# An antibody Fv against a DUF3850 domain-containing protein

The starting design was an antibody Fv whose heavy and light chains both rested against a DUF3850 domain-containing protein.

Target sequence: MPKIHDLKILPTYFDDVAKGRKTFELRFDDRGYFEGDLLLLREWENGTYTGRRVVVKVTYILKGFDGLKDGWVILSIKRVKGGLK

Starting design: VH: EVQLVESGGGLVQPGGSLRLSCAASGYTSSYGSINWVRQAPGKGLEWVGDIWTDINVINYNQNFKDRFTISRDKSKNTAYLQMNSLRAEDTAVYYCARAEFISGFLTGPWYWGQGTLVTVSS VL: DIQMTQSPSSLSASVGDRVTITCRASESVDDDYGDNLNWFQQKPGKAPKLLIYSVSKLHSGVPSRFSGSGSGTDFTLTISSLQPEDFATYYCHQQEFFSQAFGQGTKVEIK

The predicted pose of the binder on its target:
């Protein structure tokens, strides 16, 4: 069953995701990510949420690759329609 | 089975306030939204706003955001619509509806309550 | 916010007719994810019910005479052979994560 993950993201990365330039997220897999999950990326700066948010869908997951630290994954992401606020 | 029951409708004077409740049960997914949708007599459906029941996200139709507030009580599995500064044009049947996130697509099953009538009149 | 405009506002038809209702969005957005457009049916005094979601997918229990199509800004609901129980008002609906909108409705009446 697909999940929605509420995650923090720094302002620079937020902007790149919102523009569609950054199409991936590198995360420690403490949540059990699956293809089809949504990420609610909340912009976080100086210990607080700024109020900006972007929603993306996980389209592919790279894990168990020698170049990644154990437990880390790369999530391919695509913005959902109307998912920027 | 998903079931939704609205309550709290009634007659209120212009400028008054009213809180509607949406008691919900039987969800087939942990992820979804409770939507408030209204329908004035003889008119079409108008989306008022929603609350995602498993994350801290509340959204409003811009036309209502200054007078209406959506909230929830997690312990009672109940969503609320607080309506302030009511006008005659707010007279409508108010529905709550559950939109579920099941298949990895934003669109999915919708379940509606029976609606509760709010009448704003002197 | 995206606005939805339906055409026609009303129509009269006979049992067995092919009925077509159109819906136009104020903004065109292609999305590999899938378009967030639904169709609802509402009979007098009743809550709406879902017919079609994600442009063309029939909800459980909906007869196959209902079909949806479209992309971009233009979407269509078709009833291939109108039945007595299909006289109702139909709404298109755009569902985004942060914002939603209904069309104004199309009333389908007996000729």
């Amino acid at each position: 069953m697909p999940k929605i993950h509420d995650l923090k993201i720094l302002p620079t990365y937020f902007d790149d995701v919102a523009k569609g330039r950054k199409t991936f997220e590198l995360r420690f897999d403490d949540r059990g990510y699956f293809e089809g999950d949504l990420l609610l990326l909340r912009e976080w700066e100086n210990g607080t949420y700024t109020g900006r948010r972007v929603v993306v869908k996980v389209t592919y997951i790279l894990k168990g690759f020698d170049g990644l630290k154990d437990g880390w994954v790369i999530l391919s992401i695509k913005r959902v329609k109307g998912g920027l606020k | 089975e998903v079931q939704l029951v609205e309550s709290g409708g009634g007659l209120v004077q212009p400028g008054g306030s009213l809180r509607l409740s949406c008691a919900a049960s039987g969800y087939t997914s942990s992820y979804g939204s409770i939507n408030w949708v209204r329908q004035a007599p003889g008119k079409g459906l108008e989306w008022v706003g929603d609350i995602w029941t498993d994350i801290n996200v509340i959204n409003y139709n811009q036309n209502f955001k200054d007078r209406f507030t959506i909230s929830r009580d997690k312990s009672k599995n109940t969503a609320y619509l607080q309506m302030n500064s009511l006008r005659a044009e707010d007279t409508a049947v108010y529905y709550c509806a559950r939109a579920e996130f099941i298949s990895g697509f934003l669109t999915g099953p919708w379940y509606w309550g029976q609606g509760t009538l709010v009448t704003v009149s002197s | 916010d995206i606005q939805m405009t339906q055409s026609p506002s009303s129509l009269s038809a006979s049992v067995g007719d092919r009925v077509t209702i159109t819906c136009r969005a104020s903004e065109s957005v292609d999305d590999d994810y899938g378009d967030n457009l639904n169709w609802f049916q509402q009979k007098p005094g009743k809550a709406p019910k879902l017919l079609i979601y994600s442009v063309s997918k029939l909800h459980s229990g909906v007869p196959s005479r209902f079909s949806g199509s479209g992309s971009g800004t233009d979407f269509t609901l078709t009833i291939s052979s109108l039945q007595p129980e299909d006289f109702a008002t139909y709404y298109c609906h755009q569902q985004e994560f942060f914002s939603q909108a209904f069309g104004q409705g199309t009333k389908v009446e007996i000729k």

All structures and binding outcomes here were computational estimates, and none was measured. Binder residues are labelled heavy or light, and unlabelled residues belong to the target. Numbering runs sequentially along each chain and follows no antibody scheme.

The heavy chain covered the target's N-terminal end. Heavy Y31, W52, I55 and F101 gathered around the target's I4, while the backbones of heavy N56 and heavy G104 formed hydrogen bonds to R42 and K57, respectively. Light F97 lay against L38 and V55, and light F98 reached from R53 and V55 to the C-terminal tail, G83 to K85. Light D31, D32, Y33 and E96 met the target's lysines K57, K78 and K81.

Each step tested one or more replacements against the template, meaning the best design up to that point.

## CDR-L1 and CDR-H2 beside the basic residues

In step 1, light Y33D was predicted to leave binding about the same. The tyrosine had rested against K57 and V80. Aspartate gave up V80 but formed salt bridges with K57 and K78, so the new charge pairing may simply have offset the lost nonpolar contact. The starting design remained the template.

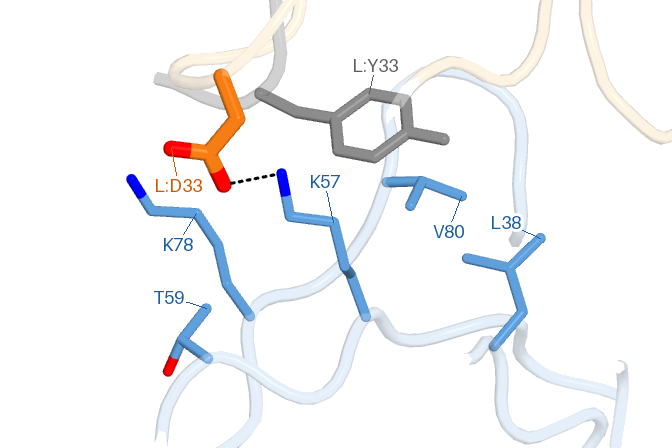
Light Y33D is shown near target K57, K78 and V80, with the old side chain gray, the new one orange and target residues blue. These views use one predicted model apiece and draw its polar contacts as dashes; the text counts only contacts that most of the models share.

Step 2 introduced heavy V57F, which was predicted to strengthen binding. Valine had only grazed L40, R42 and R53, whereas phenylalanine settled against L40 and R53. An aromatic ring can cover both a leucine and the flat end of an arginine, which plausibly suited this patch.

The pose also shifted. Heavy N59 and the backbone of heavy I58 gained hydrogen bonds to R53, heavy Y31 exchanged I4 for M1, and heavy F101 withdrew from P2 and I4. This variant became the template.

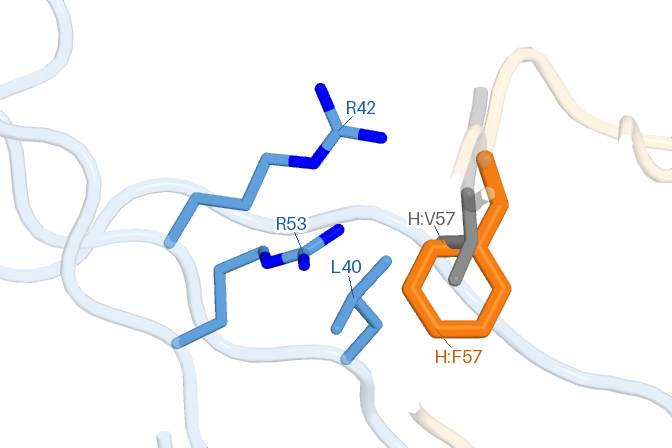
Heavy V57F is shown with target L40, R42 and R53.

## The CDR3 loops and the hydrophobic surface

With heavy F101L, in step 3, the design was predicted to bind far worse. The phenylalanine had only brushed M1, and leucine made closer contact, lying against P2 and I4. However, heavy F105 lost its hold on P2, K3 and I4. The leucine may have displaced a more useful neighbour, which illustrates why a replacement must be judged across the whole loop. It was discarded.

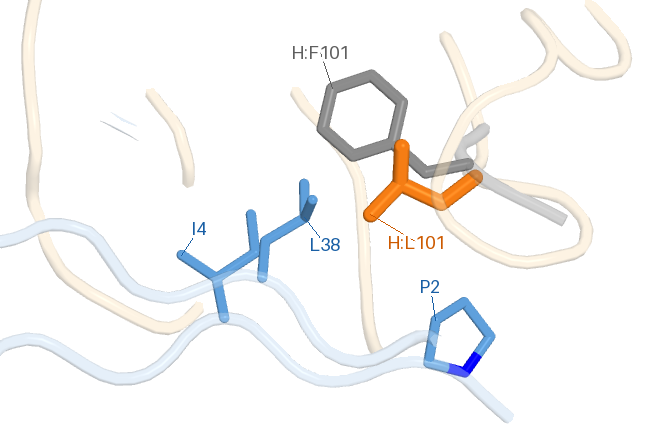
Heavy F101L is shown with target P2, I4 and L38, with the old binder laid onto the new pose.

Light F98L made little difference to predicted binding in step 4. Leucine lost the ring's contacts with R53 and V55, but stayed on the tail and added a hydrogen bond between its backbone and that of G82. These changes appeared to balance, and the template kept its phenylalanine.

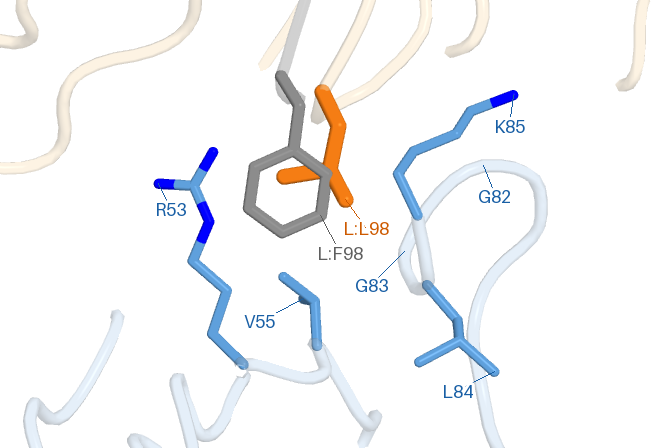
Light F98L is shown with target R53, V55 and G82 to K85.

Step 5 combined light S28L + light F98R and was predicted to weaken binding greatly. In the template, light S28 had hydrogen-bonded to K81, and light F98 had spanned R53, V55 and the tail. The variant could not be placed reliably, so its contacts were unknown. An arginine between R53 and K85 might have been repelled, but the effects of the two replacements could not be separated. Neither was kept.

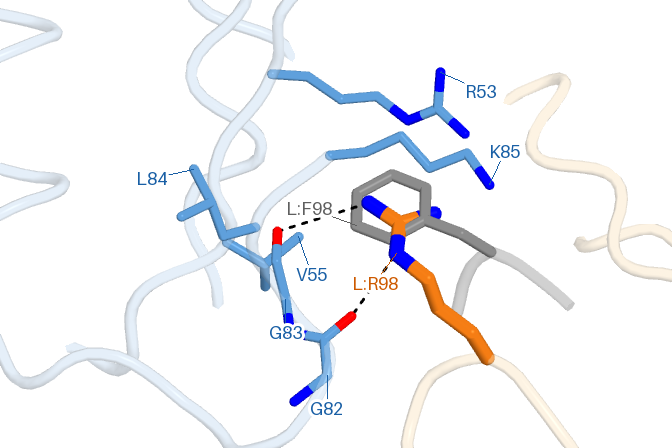
Light F98R is shown with target R53, V55 and G82 to K85.

Heavy F105K, in step 6, was predicted to bind worse and was set aside. Phenylalanine had covered P2, K3, I4 and L38, while lysine found no lasting partner. Hydrogen bonds from heavy I58 to R53 and from light S28 to K81 also disappeared. A flexible, positive side chain was probably a poor match for this largely nonpolar patch.

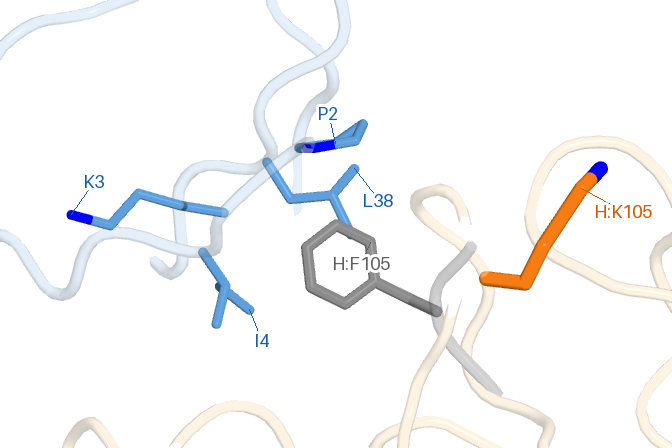
Heavy F105K is shown with target P2, K3, I4 and L38.

For step 7, heavy I55P + light F97D, the prediction was much weaker binding, and the template stood. The isoleucine had touched I4, and the phenylalanine had lain on L38, V55 and V80. No dependable pose emerged for the variant. Proline could have distorted CDR-H2, and aspartate would be costly to bury against nonpolar side chains, but either or both might have been responsible.

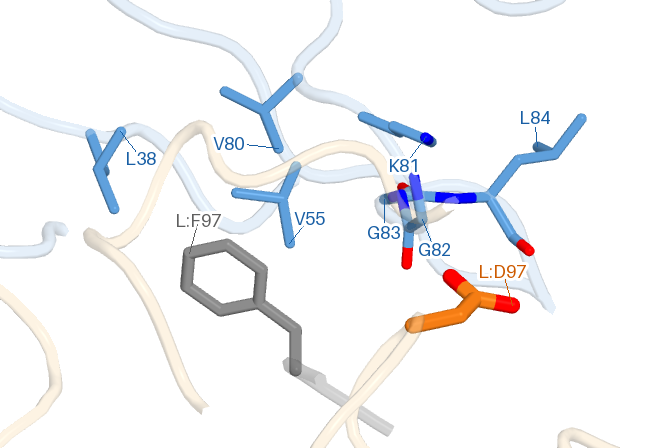
Light F97D is shown near target L38, V55 and V80, with the variant laid onto the earlier design's pose.

In step 8, light F98W was predicted to weaken binding. Tryptophan kept the contacts with R53, V55 and the tail, reached L40, and formed a hydrogen bond to the backbone of G82. These gains did not explain the result, although the larger ring may have fitted with some strain. Phenylalanine stayed.

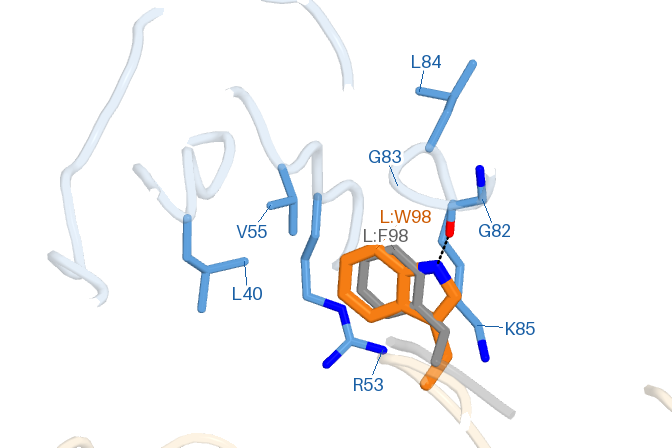
Light F98W is shown with target L40, R53, V55 and G82 to K85.

## The CDR-H2 edge and the neighbouring loops

Step 9 made the replacement heavy N56D, and the design was predicted to bind better. Asparagine had scarcely reached R42, and aspartate had no consistent target contact. Around it, heavy F57 gained R42, heavy I55 moved from I4 to D6, and heavy Y31 hydrogen-bonded to the backbone of P2. Heavy I58 lost its bond to R53, and heavy F105 left P2.

The benefit therefore seemed indirect, perhaps arising from a reseated loop or longer-range attraction to the target's arginines. The template now carried heavy V57F + heavy N56D.

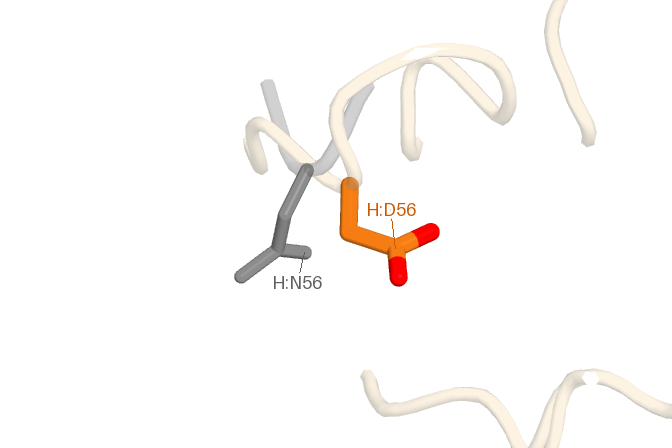
Heavy N56D is shown with no target residue close enough to be drawn.

Light F98L returned in step 10 and was predicted to weaken binding sharply. In this template the phenylalanine touched L40 as well as R53, V55 and the tail, whereas leucine held only the tail. The contact between heavy F57 and R42 was also lost. A replacement tolerated in step 4 was thus rejected here, possibly because the adjusted interface depended more on the ring.

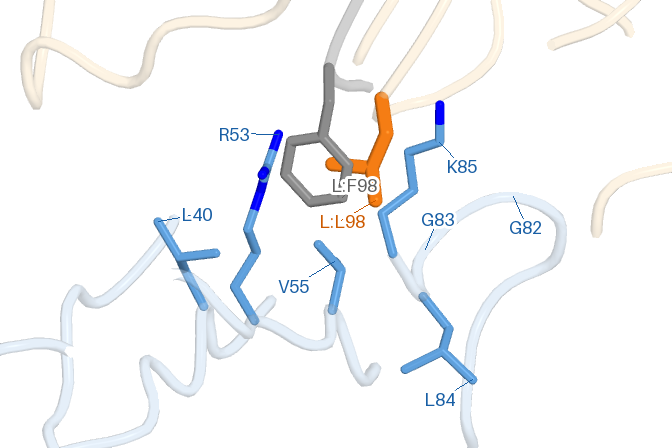
Light F98L is shown with target L40, R53, V55 and G82 to K85.

Weaker binding was predicted for light E96D in step 11, so it was not retained. Neither glutamate nor aspartate touched the target consistently. Elsewhere, light D1 gained a salt bridge with K85, but light D30 lost one with K81 and heavy Y31 lost its bond to P2. Since the charge was unchanged, the shorter side chain may have acted by altering how the loops sat.

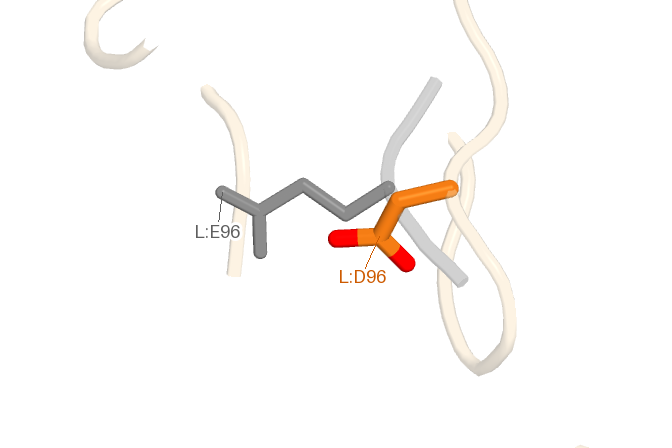
Light E96D is shown with no target residue near enough to appear.

Step 12 tested heavy F105Y, which was predicted to bind worse. Phenylalanine had lain on I4 and L38. Tyrosine kept L38 but left I4 for P2 and G36, forming a hydrogen bond to the G36 backbone. The links from heavy Y31 to P2 and from light D30 to the charge of K81 were lost. Accommodating the hydroxyl may have drawn the ring from a better seat, and the template was unchanged.

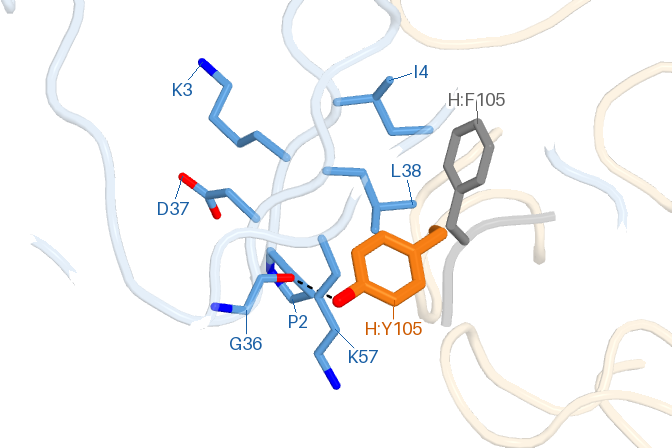
Heavy F105Y is shown with target P2, I4, G36 and L38.

## CDR-L1 and CDR-L3 near the C-terminal tail

In step 13, light Y33D + light S99D was predicted to strengthen binding. The tyrosine had touched L38, K57 and V80, while the serine had no regular partner. Neither aspartate made a persistent contact, and heavy N59 lost its hydrogen bond to R53, so direct contacts did not account for the gain.

Added negative charge may have complemented the lysine-rich surface from a distance. Light Y33D had been neutral on an earlier template and light S99D was never tested alone, so the credit belonged to the pair. Both entered the template.

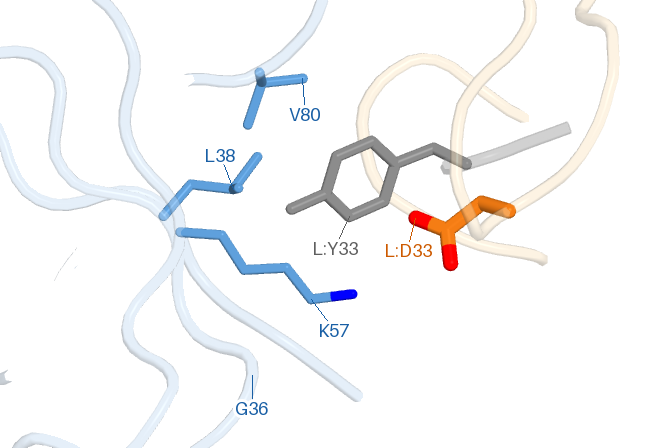
Light Y33D is shown with target G36, L38, K57 and V80.

Step 14 applied light F98L to this new template, and predicted binding was far worse. Leucine retained R53 and made backbone hydrogen bonds with G82 and K85, but lost L40 and V55. As in step 10, heavy F57 parted from R42 and heavy I55 from D6. Extra bonds to the tail apparently could not make up for lost packing on the strands, and the replacement was dropped.

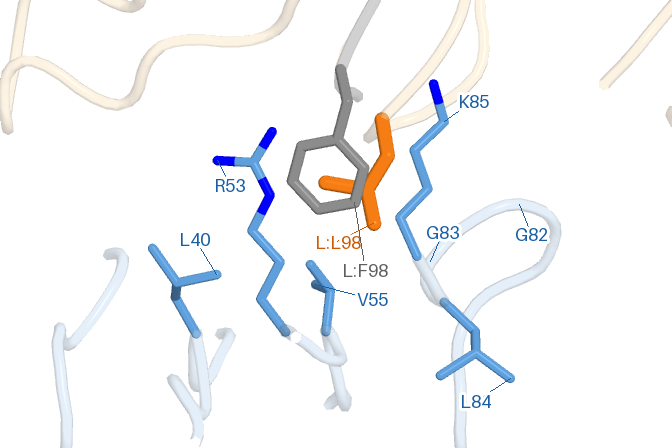
Light F98L is shown among target L40, R53, V55 and G82 to K85.

## CDR-H1 and CDR-H2 near the N-terminal strand

Heavy G32A + heavy D54S, in step 15, was predicted to weaken binding greatly. Heavy position 32 had no stable target contact before or after, and heavy position 54 only skimmed I4 in both designs, leaving the loss unexplained by contacts. Alanine might have disturbed a loop shape that needed glycine, or removing a negative charge might have mattered. The pair was not adopted.

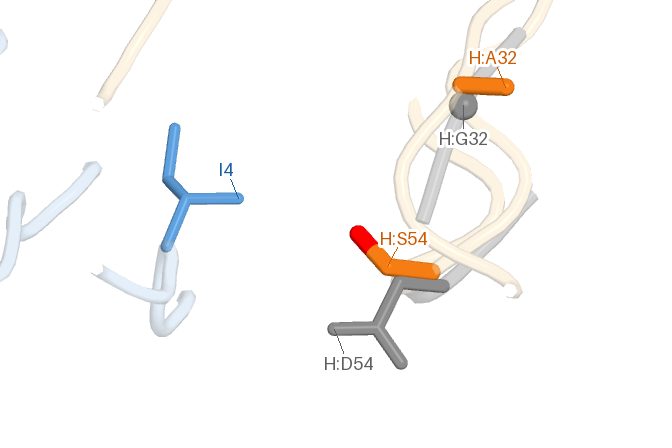
Heavy G32A + heavy D54S is shown with target I4.

## The whole interface

The best design was the template from step 13, carrying heavy V57F + heavy N56D + light Y33D + light S99D. It was predicted to bind far better than the starting design, and its interface was modelled with confidence.

Final design: VH: EVQLVESGGGLVQPGGSLRLSCAASGYTSSYGSINWVRQAPGKGLEWVGDIWTDIDFINYNQNFKDRFTISRDKSKNTAYLQMNSLRAEDTAVYYCARAEFISGFLTGPWYWGQGTLVTVSS VL: DIQMTQSPSSLSASVGDRVTITCRASESVDDDDGDNLNWFQQKPGKAPKLLIYSVSKLHSGVPSRFSGSGSGTDFTLTISSLQPEDFATYYCHQQEFFDQAFGQGTKVEIK

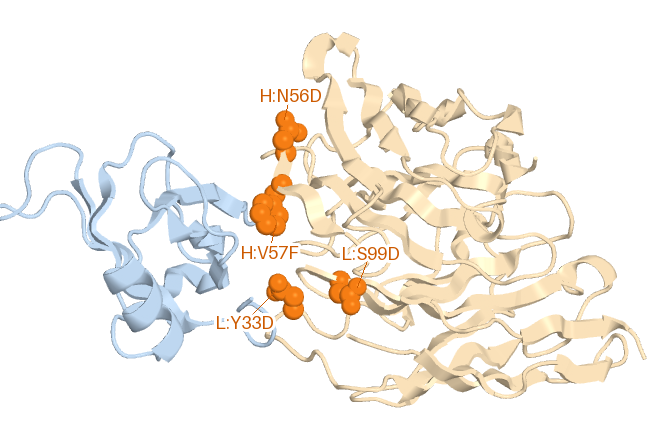
The final complex is shown with the target pale blue, the binder pale orange and the side chains that differ from the start as orange spheres.

The predictions favored aromatic side chains across the target's exposed strands: heavy F57 on L40, R42 and R53, heavy F105 on I4 and L38, light F97 on V55 and V80, and light F98 between L40, R53, V55 and the tail. Heavy Y31 covered M1 to K3 and hydrogen-bonded to the target backbone, supported by heavy W52 on I4 and heavy I55 on D6.

Around this core they favored acidic residues. Light D32 paired with K78, while aspartate at heavy position 56, and at light positions 33 and 99 together, helped without steady contact.

They argued against lysine or tyrosine at heavy position 105, leucine at heavy position 101, and tryptophan or, in the later templates, leucine at light position 98. Paired replacements that put a charge in place of light F97 or light F98 also fared poorly, as did some modest changes at positions with little direct contact. On these predictions, a binder for this target should keep closely fitting phenylalanines on the hydrophobic strands and place its negative charge around them.